Design review of a minibinder against a DUF551 domain-containing protein

The target is a DUF551 domain-containing protein, and the chain used here may be a single domain of it.

Target sequence: MTVRDAIEGFEIDNALLTGKEDGTVERNIMAIEALESMDNYRWIPVEERLPETSGVMREDEKLLILLPDGMRTVSFYISTSSGRKIFFDGWDTYNPVAWMPLPDNQN

Its binding site combines strands with neighbouring loops, and the binder is a helical miniprotein of 64 residues.

Starting binder sequence: MPPLSEAEEIYLLGLIAAVMRGERLPSAEARRFIEENRDAARRMFQGQPEDFEEFMRRLEAQAQ

Predicted structure:
């Protein structure tokens, strides 16, 4: 079971809990928020999902990427003029195996 | 105009990034390439017109 599977399960459960007063929906929301925080701080394989594309050089949209040789670097994920989506850091393109959001502007 | 090749898109993107970092373009040919491909450059900002306008301001400032 992935983190995303668990989140979806809680969302489905909450959608079925109309008019509840015992705090279960609120507790499930807290669990979803904790799981989303974990998802922000784990390697997400590119085969599992890709990030949303960002504007070129937007500091609040940088990602940490993991390369096949184990190197870690910072990159954007952008759409080119033809609609191609690429990992680009301002100098080079990359083909990472995994990514994670950088948390420095998520206050 | 024919669409940019993958290599040309990456080259253009590198030039845009250099301008946004405050670096001068390496040549007059690089500047002409941007000017000839202005619509492609605009599309690379993914609907962020303010960022494209800032890019153009920085590019123009280099000509001064």
């Amino acid at each position: 079971m992935t983190v995303r599977d668990a989140i979806e399960g809680f969302e489905i459960d909450n959608a079925l809990l109309t008019g509840k007063e015992d705090g279960t929906v609120e507790r499930n929301i807290m669990a979803i928020e904790a799981l989303e925080s974990m998802d922000n701080y784990r390697w997400i394989p590119v085969e599992e999902r890709l990030p949303e594309t960002s504007g070129v050089m937007r500091e609040d949209e940088k990602l940490l990427i993991l390369l096949p040789d184990g190197m870690r670097t910072v990159s954007f994920y952008i759409s080119t003029s033809s609609g191609r989506k690429i990992f680009f850091d301002g100098w080079d393109t990359y083909n990472p195996v995994a990514w994670m959001p950088l948390p420095d502007n998520q206050n | 105009m024919p669409p940019l090749s993958e290599a040309e898109e990456i080259y253009l993107l590198g030039l845009i990034a250099a301008v946004m970092r405050g670096e001068r373009l390496p040549s007059a040919e690089a500047r002409r390439f941007i000017e000839e491909n202005r619509d492609a450059a605009r599309r690379m900002f993914q609907g962020q017109p303010e960022d494209f306008e800032e890019f153009m301001r920085r590019l123009e400032a280099q000509a001064q």

The target offers a hydrophobic patch made of Val56, Met57, Ile78, Ile86 and Phe88. Around it lie a polar stretch with Thr80, Ser81, Ser82 and Arg84, the loop from Gly90 to Thr93, and the rest of the loop from Thr53 to Arg58. The binder's first helix lies across the patch, with further contacts from its third and fourth helices. All structures and changes in binding come from a computer model's assessment of predicted interfaces, and none is measured. Each variant is made from and compared with the current lead, initially the starting design.

E9Y+R21F is predicted to be very harmful. In the current lead, binder Glu9 hydrogen-bonds to target Thr80, Ser81 and Ser82, while Arg21, farther along the first helix, bonds to the backbone of target Gly90 and rests against Trp91. The aromatic replacements probably cannot reproduce these polar contacts, but the variant has no reliable pose to confirm that.

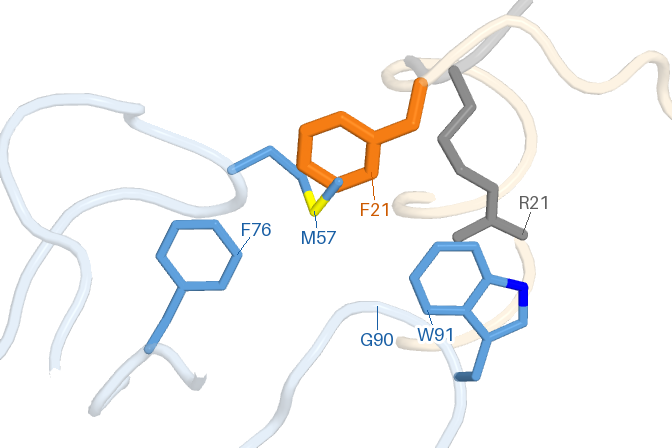
R21F, with the variant laid onto the earlier pose, shows the old side chain in gray, the new one in orange, and target Met57, Phe76, Gly90 and Trp91 in blue. Throughout, dashed lines are the polar contacts of just the one model drawn; the text goes by what most predictions agree on, which may be fewer bonds.

E9H+D51M scores far below the current lead. It removes the binder carboxylate facing target Thr80, Ser81 and Ser82, as well as Asp51 in the fourth helix, which forms a salt bridge with target Arg58. The model cannot place this variant with confidence, and either lost charge could matter.

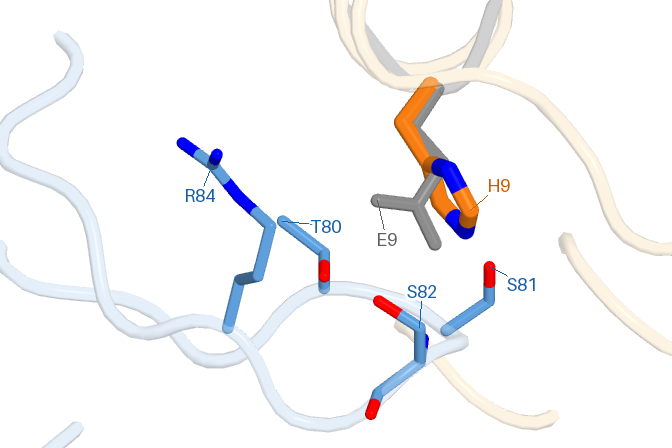
E9H is laid onto the earlier pose beside target Thr80, Ser81, Ser82 and Arg84.

M44L+F45S brings a large predicted loss. In the binder's third helix, Met44 lies against target Thr80 and Ser81, and Phe45 covers target Val56. Serine offers little of the ring's nonpolar surface, and leucine has less reach than methionine. Poorer packing is a plausible cause, though no dependable complex emerges.

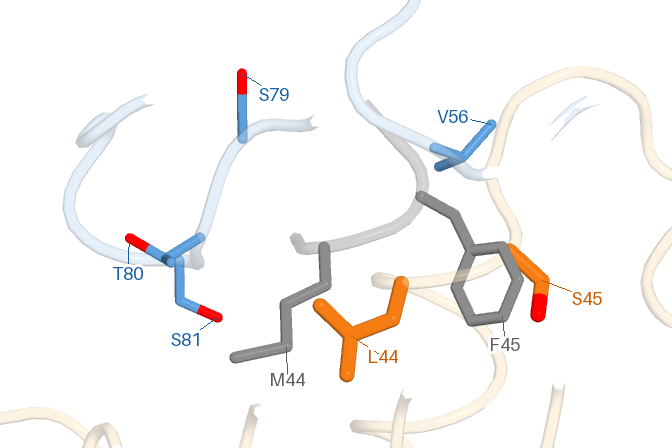
M44L+F45S is shown with target Val56, Ser79, Thr80 and Ser81.

With L13H+A40E, the modelled interaction gets much weaker. Binder Leu13 sits among target Val56, Ile78 and Phe88, whereas binder Ala40 only grazes target Ser81. The new pose is uncertain, but a polar histidine probably suits that patch poorly, and the larger, charged glutamate may add a cost.

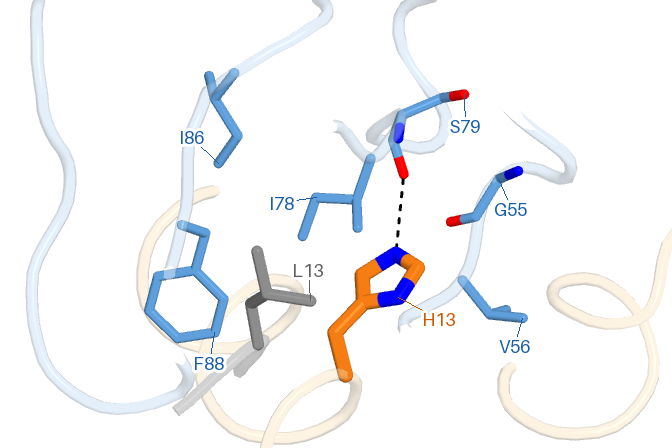
L13H appears among target Val56, Ile78, Ile86 and Phe88.

L13F+R43M underperforms in silico. Binder position 13 stays hydrophobic but gains a rigid ring, and methionine cannot make the hydrogen bond from binder Arg43 to the backbone of target Ser81. The ring may crowd the patch, although without a trustworthy pose the cause stays open.

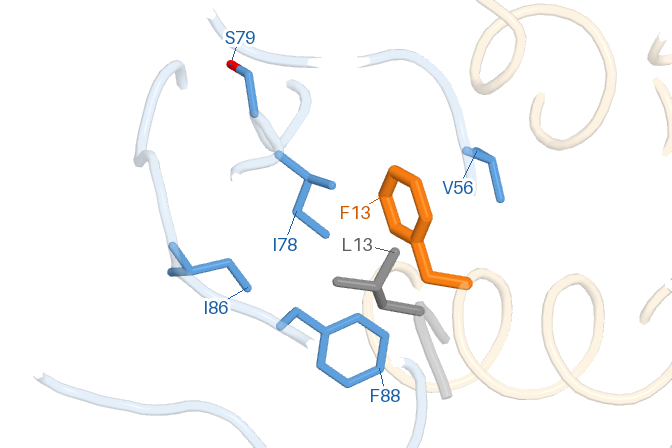
L13F is drawn with target Val56, Ile78, Ile86 and Phe88.

E9D+G14R gives a large predicted gain and becomes the current lead. The shorter binder Asp9 still hydrogen-bonds to target Thr80, Ser81 and Ser82; it gives up the Ser82 backbone bond but packs against Thr80 and forms a salt bridge with Arg84. Where binder Gly14 hardly reached the target, Arg14 lies on target Phe88, bonds to the Trp91 backbone and pairs with Asp92. Arginine's long stem and charged tip seem well matched to an aromatic surface beside an acid, though this variant alone cannot divide the credit.

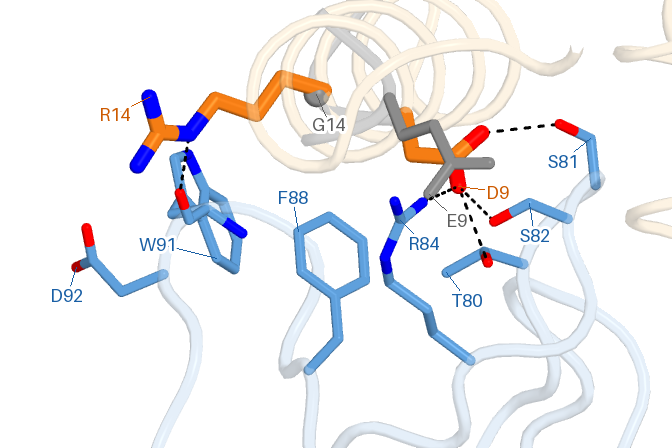
E9D+G14R is shown with target Thr80, Ser81, Ser82, Arg84, Phe88, Trp91 and Asp92.

I10M+R14L scores far below the new lead. Binder position 10 trades target Thr93 for Ile86 and Phe88. Binder Leu14 touches target Met57 and Gly90 but loses the arginine's links to Trp91 and Asp92, and binder Asp9 lets go of its hydrogen bonds to target Thr80 and Ser82. The new nonpolar contacts apparently cannot replace the polar ones.

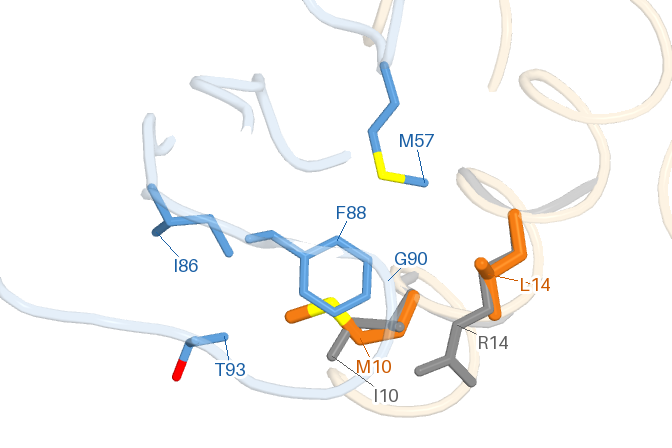
I10M+R14L, with the old binder laid onto the new pose, is shown near target Met57, Ile86, Phe88, Gly90 and Thr93.

D9E+E53A is predicted to be harmless, scoring about level with the current lead, which is retained. Binder Glu9 resumes its original bonds to target Thr80, Ser81 and Ser82, and binder position 53 has no stable target contact before or after. Since undoing E9D appears to cost little here, G14R probably supplies most of the earlier gain.

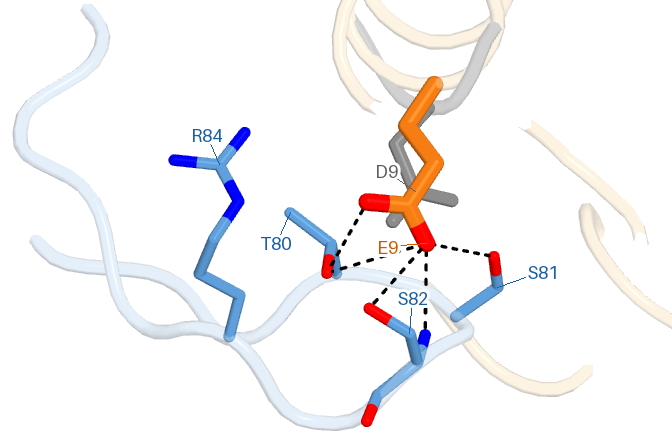
D9E is drawn beside target Thr80, Ser81, Ser82 and Arg84.

R21H+D51W produces a large predicted loss. Binder His21 merely brushes target Met57, where arginine reached Gly90 and Trp91. Binder Trp51 rests on target Val56 and Arg58 without the former salt bridge, and binder Asp9 loses bonds to target Thr80 and Ser82. Some packing is added elsewhere, including binder Arg14 on target Trp91, but it seems a poor exchange.

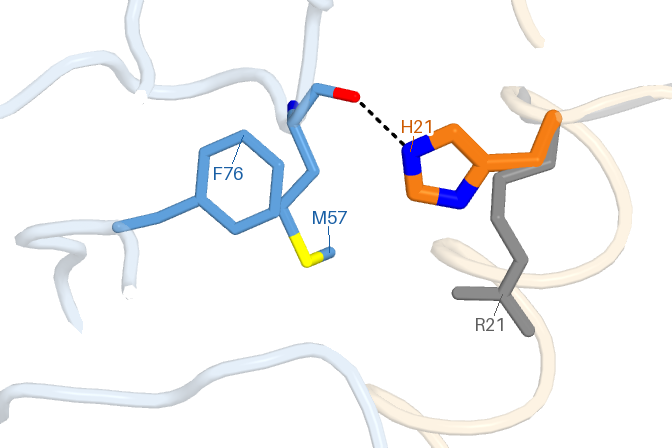
R21H, with the old binder laid onto the new pose, appears near target Met57 and Phe76.

L13F+R14K underperforms badly in silico. Lysine keeps the charge of binder Arg14 but lacks its flat, hydrogen-bonding guanidinium group, which may matter near target Phe88, Trp91 and Asp92. Phenylalanine may also be too bulky for the space that binder Leu13 fills. Both explanations are tentative because the model finds no convincing pose.

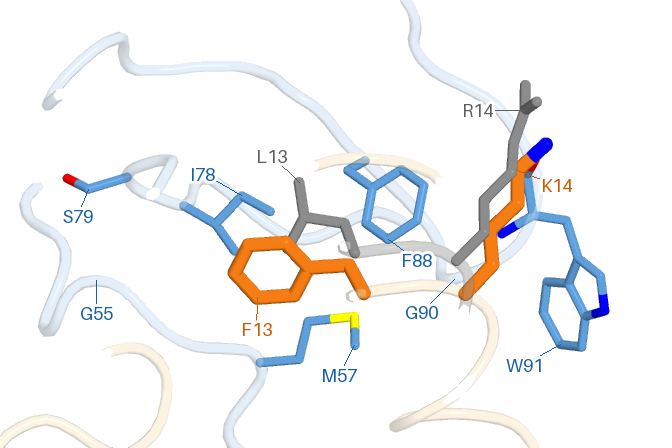
L13F+R14K is shown with target Met57, Ile78, Phe88, Gly90 and Trp91.

S5D+D9K is predicted to be very harmful. Binder Ser5, in a loop, only skims target Arg84, while binder Asp9 forms a salt bridge with it. Lysine would put a positive charge near that arginine, so repulsion is a reasonable guess, though the variant's placement is unresolved.

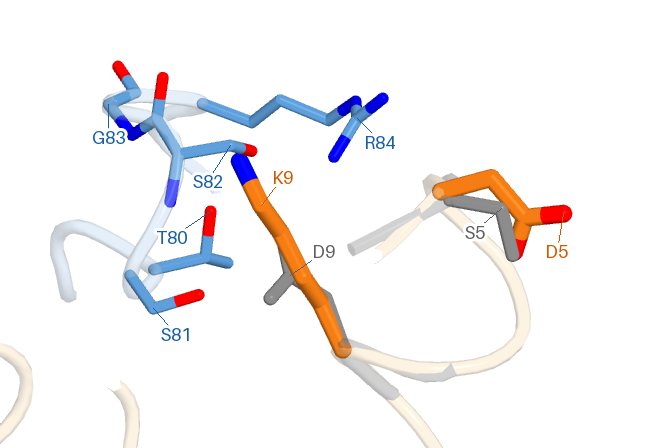
S5D+D9K is laid onto the earlier pose beside the target stretch from Thr80 to Arg84.

A18K+R43D scores above the current lead, and both mutations are carried forward. Binder position 18 makes no lasting target contact as either residue. Binder Asp43 still leans on target Ser81 but lacks the arginine's backbone bond. Elsewhere, binder Gln46 gains a bond to the backbone of target Thr53, while some contacts fade, including the bond from binder Asp9 to target Ser81. These changes do not clearly explain the gain, and neither mutation is tested alone.

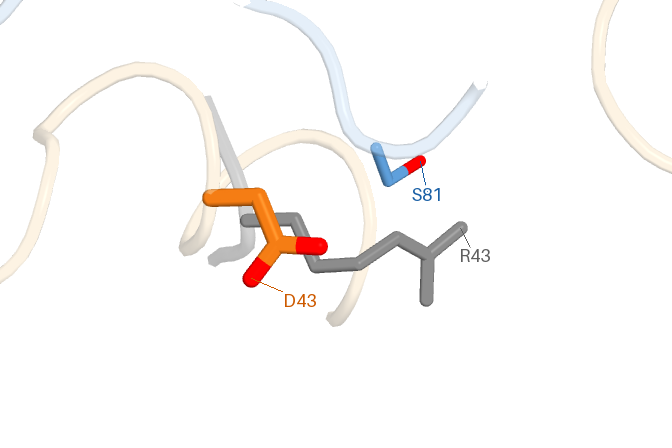
R43D is drawn next to target Ser81.

L4V+Q46H makes the modelled interaction weaker. Binder position 4 bonds to target Arg84 through its backbone, which valine does too. Binder Gln46 hydrogen-bonds to target Thr53 and fits against Thr53 and Ser54, whereas His46 holds no steady contact. Binder Leu13 and Met20 also lose packing on the hydrophobic patch. The contacts make Q46H the likelier cause.

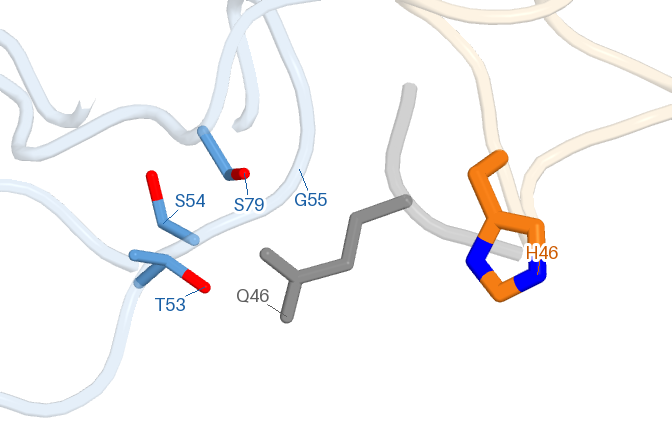
Q46H appears with target Thr53, Ser54, Gly55 and Ser79.

For D9L+L13M, the predicted loss is large. Binder Leu9 packs against target Arg84 and Ile86 but cannot supply the aspartate's hydrogen bonds or salt bridge. Binder Met13 stays on the patch, exchanging target Val56 for Ile78. Binder Asp43 gains bonds to target Ser81, but these probably do not offset the missing acid at position 9.

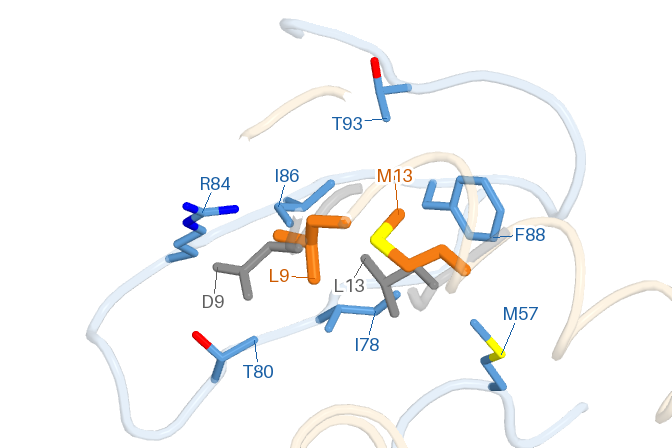
D9L+L13M is shown among target Ile78, Thr80, Arg84, Ile86 and Phe88.

I10V+L13F scores far below the current lead. Valine shortens the binder side chain that meets target Thr93, and phenylalanine enlarges the one that meets Val56, Ile86 and Phe88. No reliable pose results, as in the other variants containing L13F. That pattern suggests a size or shape limit, even though the mutation always has a partner.

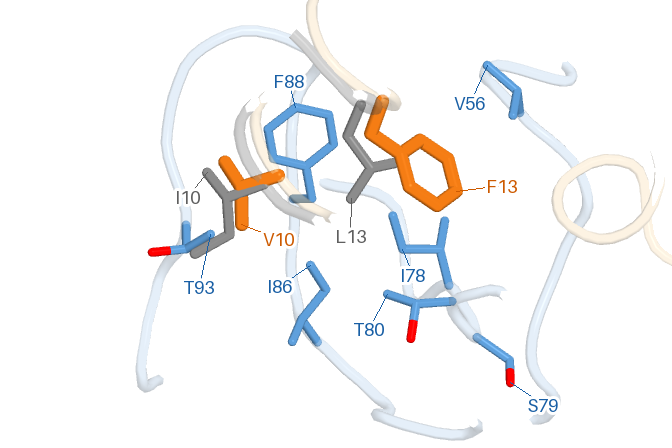
I10V+L13F is drawn with target Val56, Ile78, Ile86, Phe88 and Thr93.

L13V+D43T is predicted to be harmful. Binder Val13 still reaches target Val56 and Phe88, with Ile78 in place of Ile86. Binder Thr43 scarcely meets target Ser81, and binder Ile10 loses target Thr93. Looser packing or the loss of negative charge at position 43 could be responsible.

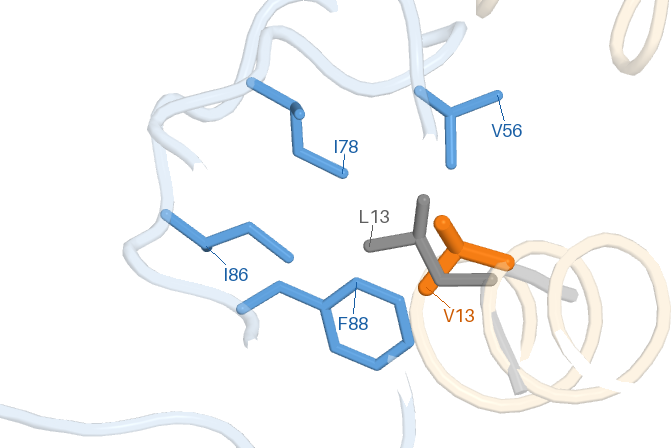
L13V appears among target Val56, Ile78, Ile86 and Phe88.

With F45V+Q46L, the modelled interaction gets far weaker. Binder Val45 only grazes target Gly55 and Val56, where phenylalanine packed against Val56, and binder Leu46 cannot keep the hydrogen bonds to target Thr53. Binder Gln48 also loses its bond to target Arg58, and binder Leu13 sheds packing. This target loop seems to need both nonpolar bulk and polar partners.

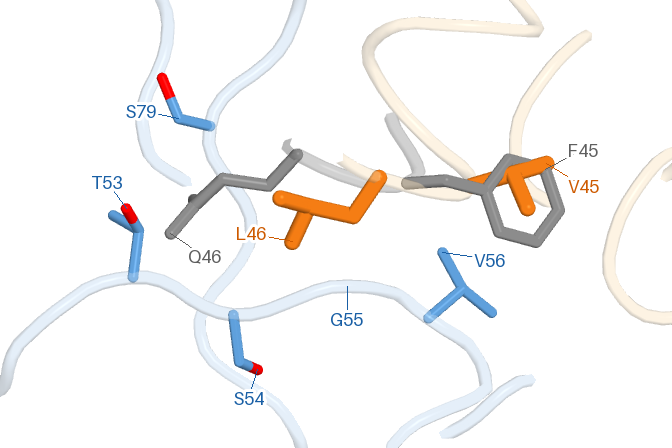
F45V+Q46L is shown with target Thr53, Ser54, Gly55 and Val56.

L4K+E6W underperforms in silico. Binder Lys4 preserves the backbone bond to target Arg84, and binder Trp6 keeps the packing on Arg84 while adding Ile86. However, binder Leu13 loses target Val56 and Ile86. The large ring may shift the first helix, or the more positive charge near target Arg84 may be unfavorable.

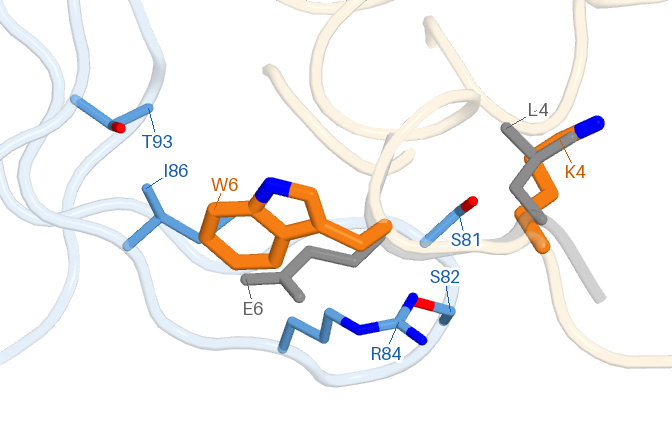
L4K+E6W is drawn near target Ser81, Ser82, Arg84, Ile86 and Thr93.

D9E+Q46A scores below the current lead. Binder Glu9 bonds to target Thr80, Ser81 and Ser82 and keeps the Arg84 salt bridge, although binder Leu4 loses its backbone bond to that arginine. Binder Ala46 no longer engages target Thr53 or Ser54. Because D9E is tolerated in an earlier variant, removing the glutamine is the more probable cause.

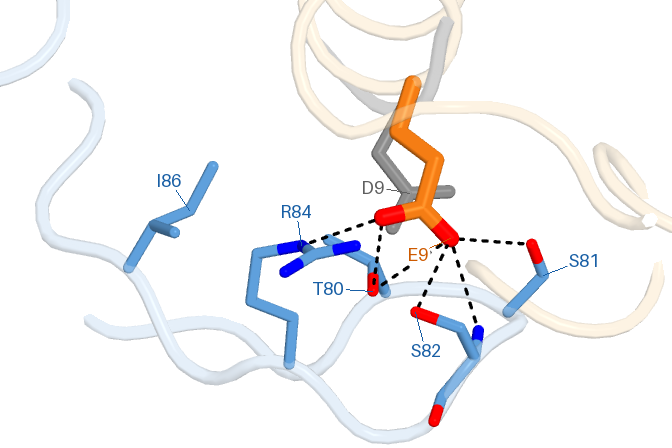
D9E appears beside target Thr80, Ser81, Ser82, Arg84 and Ile86.

The best design overall is E9D+G14R+A18K+R43D. It scores far above the starting design, and its interface is predicted with confidence.

Final binder sequence: MPPLSEAEDIYLLRLIAKVMRGERLPSAEARRFIEENRDAARDMFQGQPEDFEEFMRRLEAQAQ

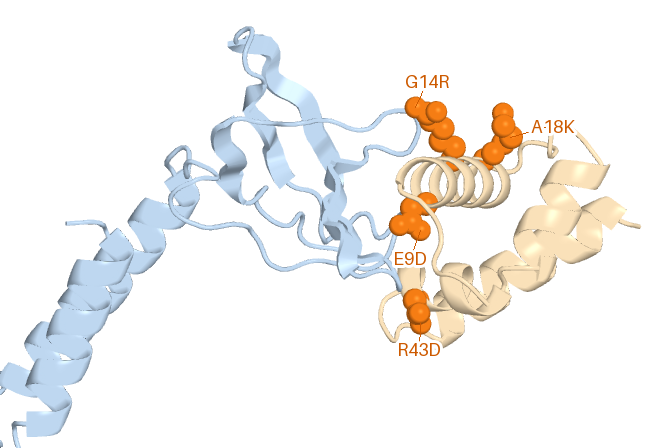
The whole final complex shows the target in pale blue and the binder in pale orange, with the side chains of E9D+G14R+A18K+R43D as orange spheres.

The predictions favor a binder whose first helix covers the target's hydrophobic patch and makes polar contacts on both sides of it. Binder position 9 calls for an acid, aspartate or glutamate, facing target Thr80, Ser82 and Arg84. Leucine is preferred at position 13, against target Val56, Ile86 and Phe88. Arginine is favored at position 14, where it reaches target Phe88 and the Trp91 backbone, although its salt bridge to Asp92 is not seen in the final model. Another arginine at position 21 meets target Gly90 and Trp91.

Beyond that helix, the predictions favor binder Phe45 on target Val56 and binder Gln46 on target Thr53 and Ser54, along with the binder pair Lys18 and Asp43, whose benefit is unexplained. Since mutations come in pairs throughout, these preferences for single positions are inferences. On that basis, the changes to avoid are a nonacidic residue at binder position 9, a ring at 13, a small side chain at 45, and hydrophobic replacements for the hydrogen-bonding residues at 14, 21 and 46.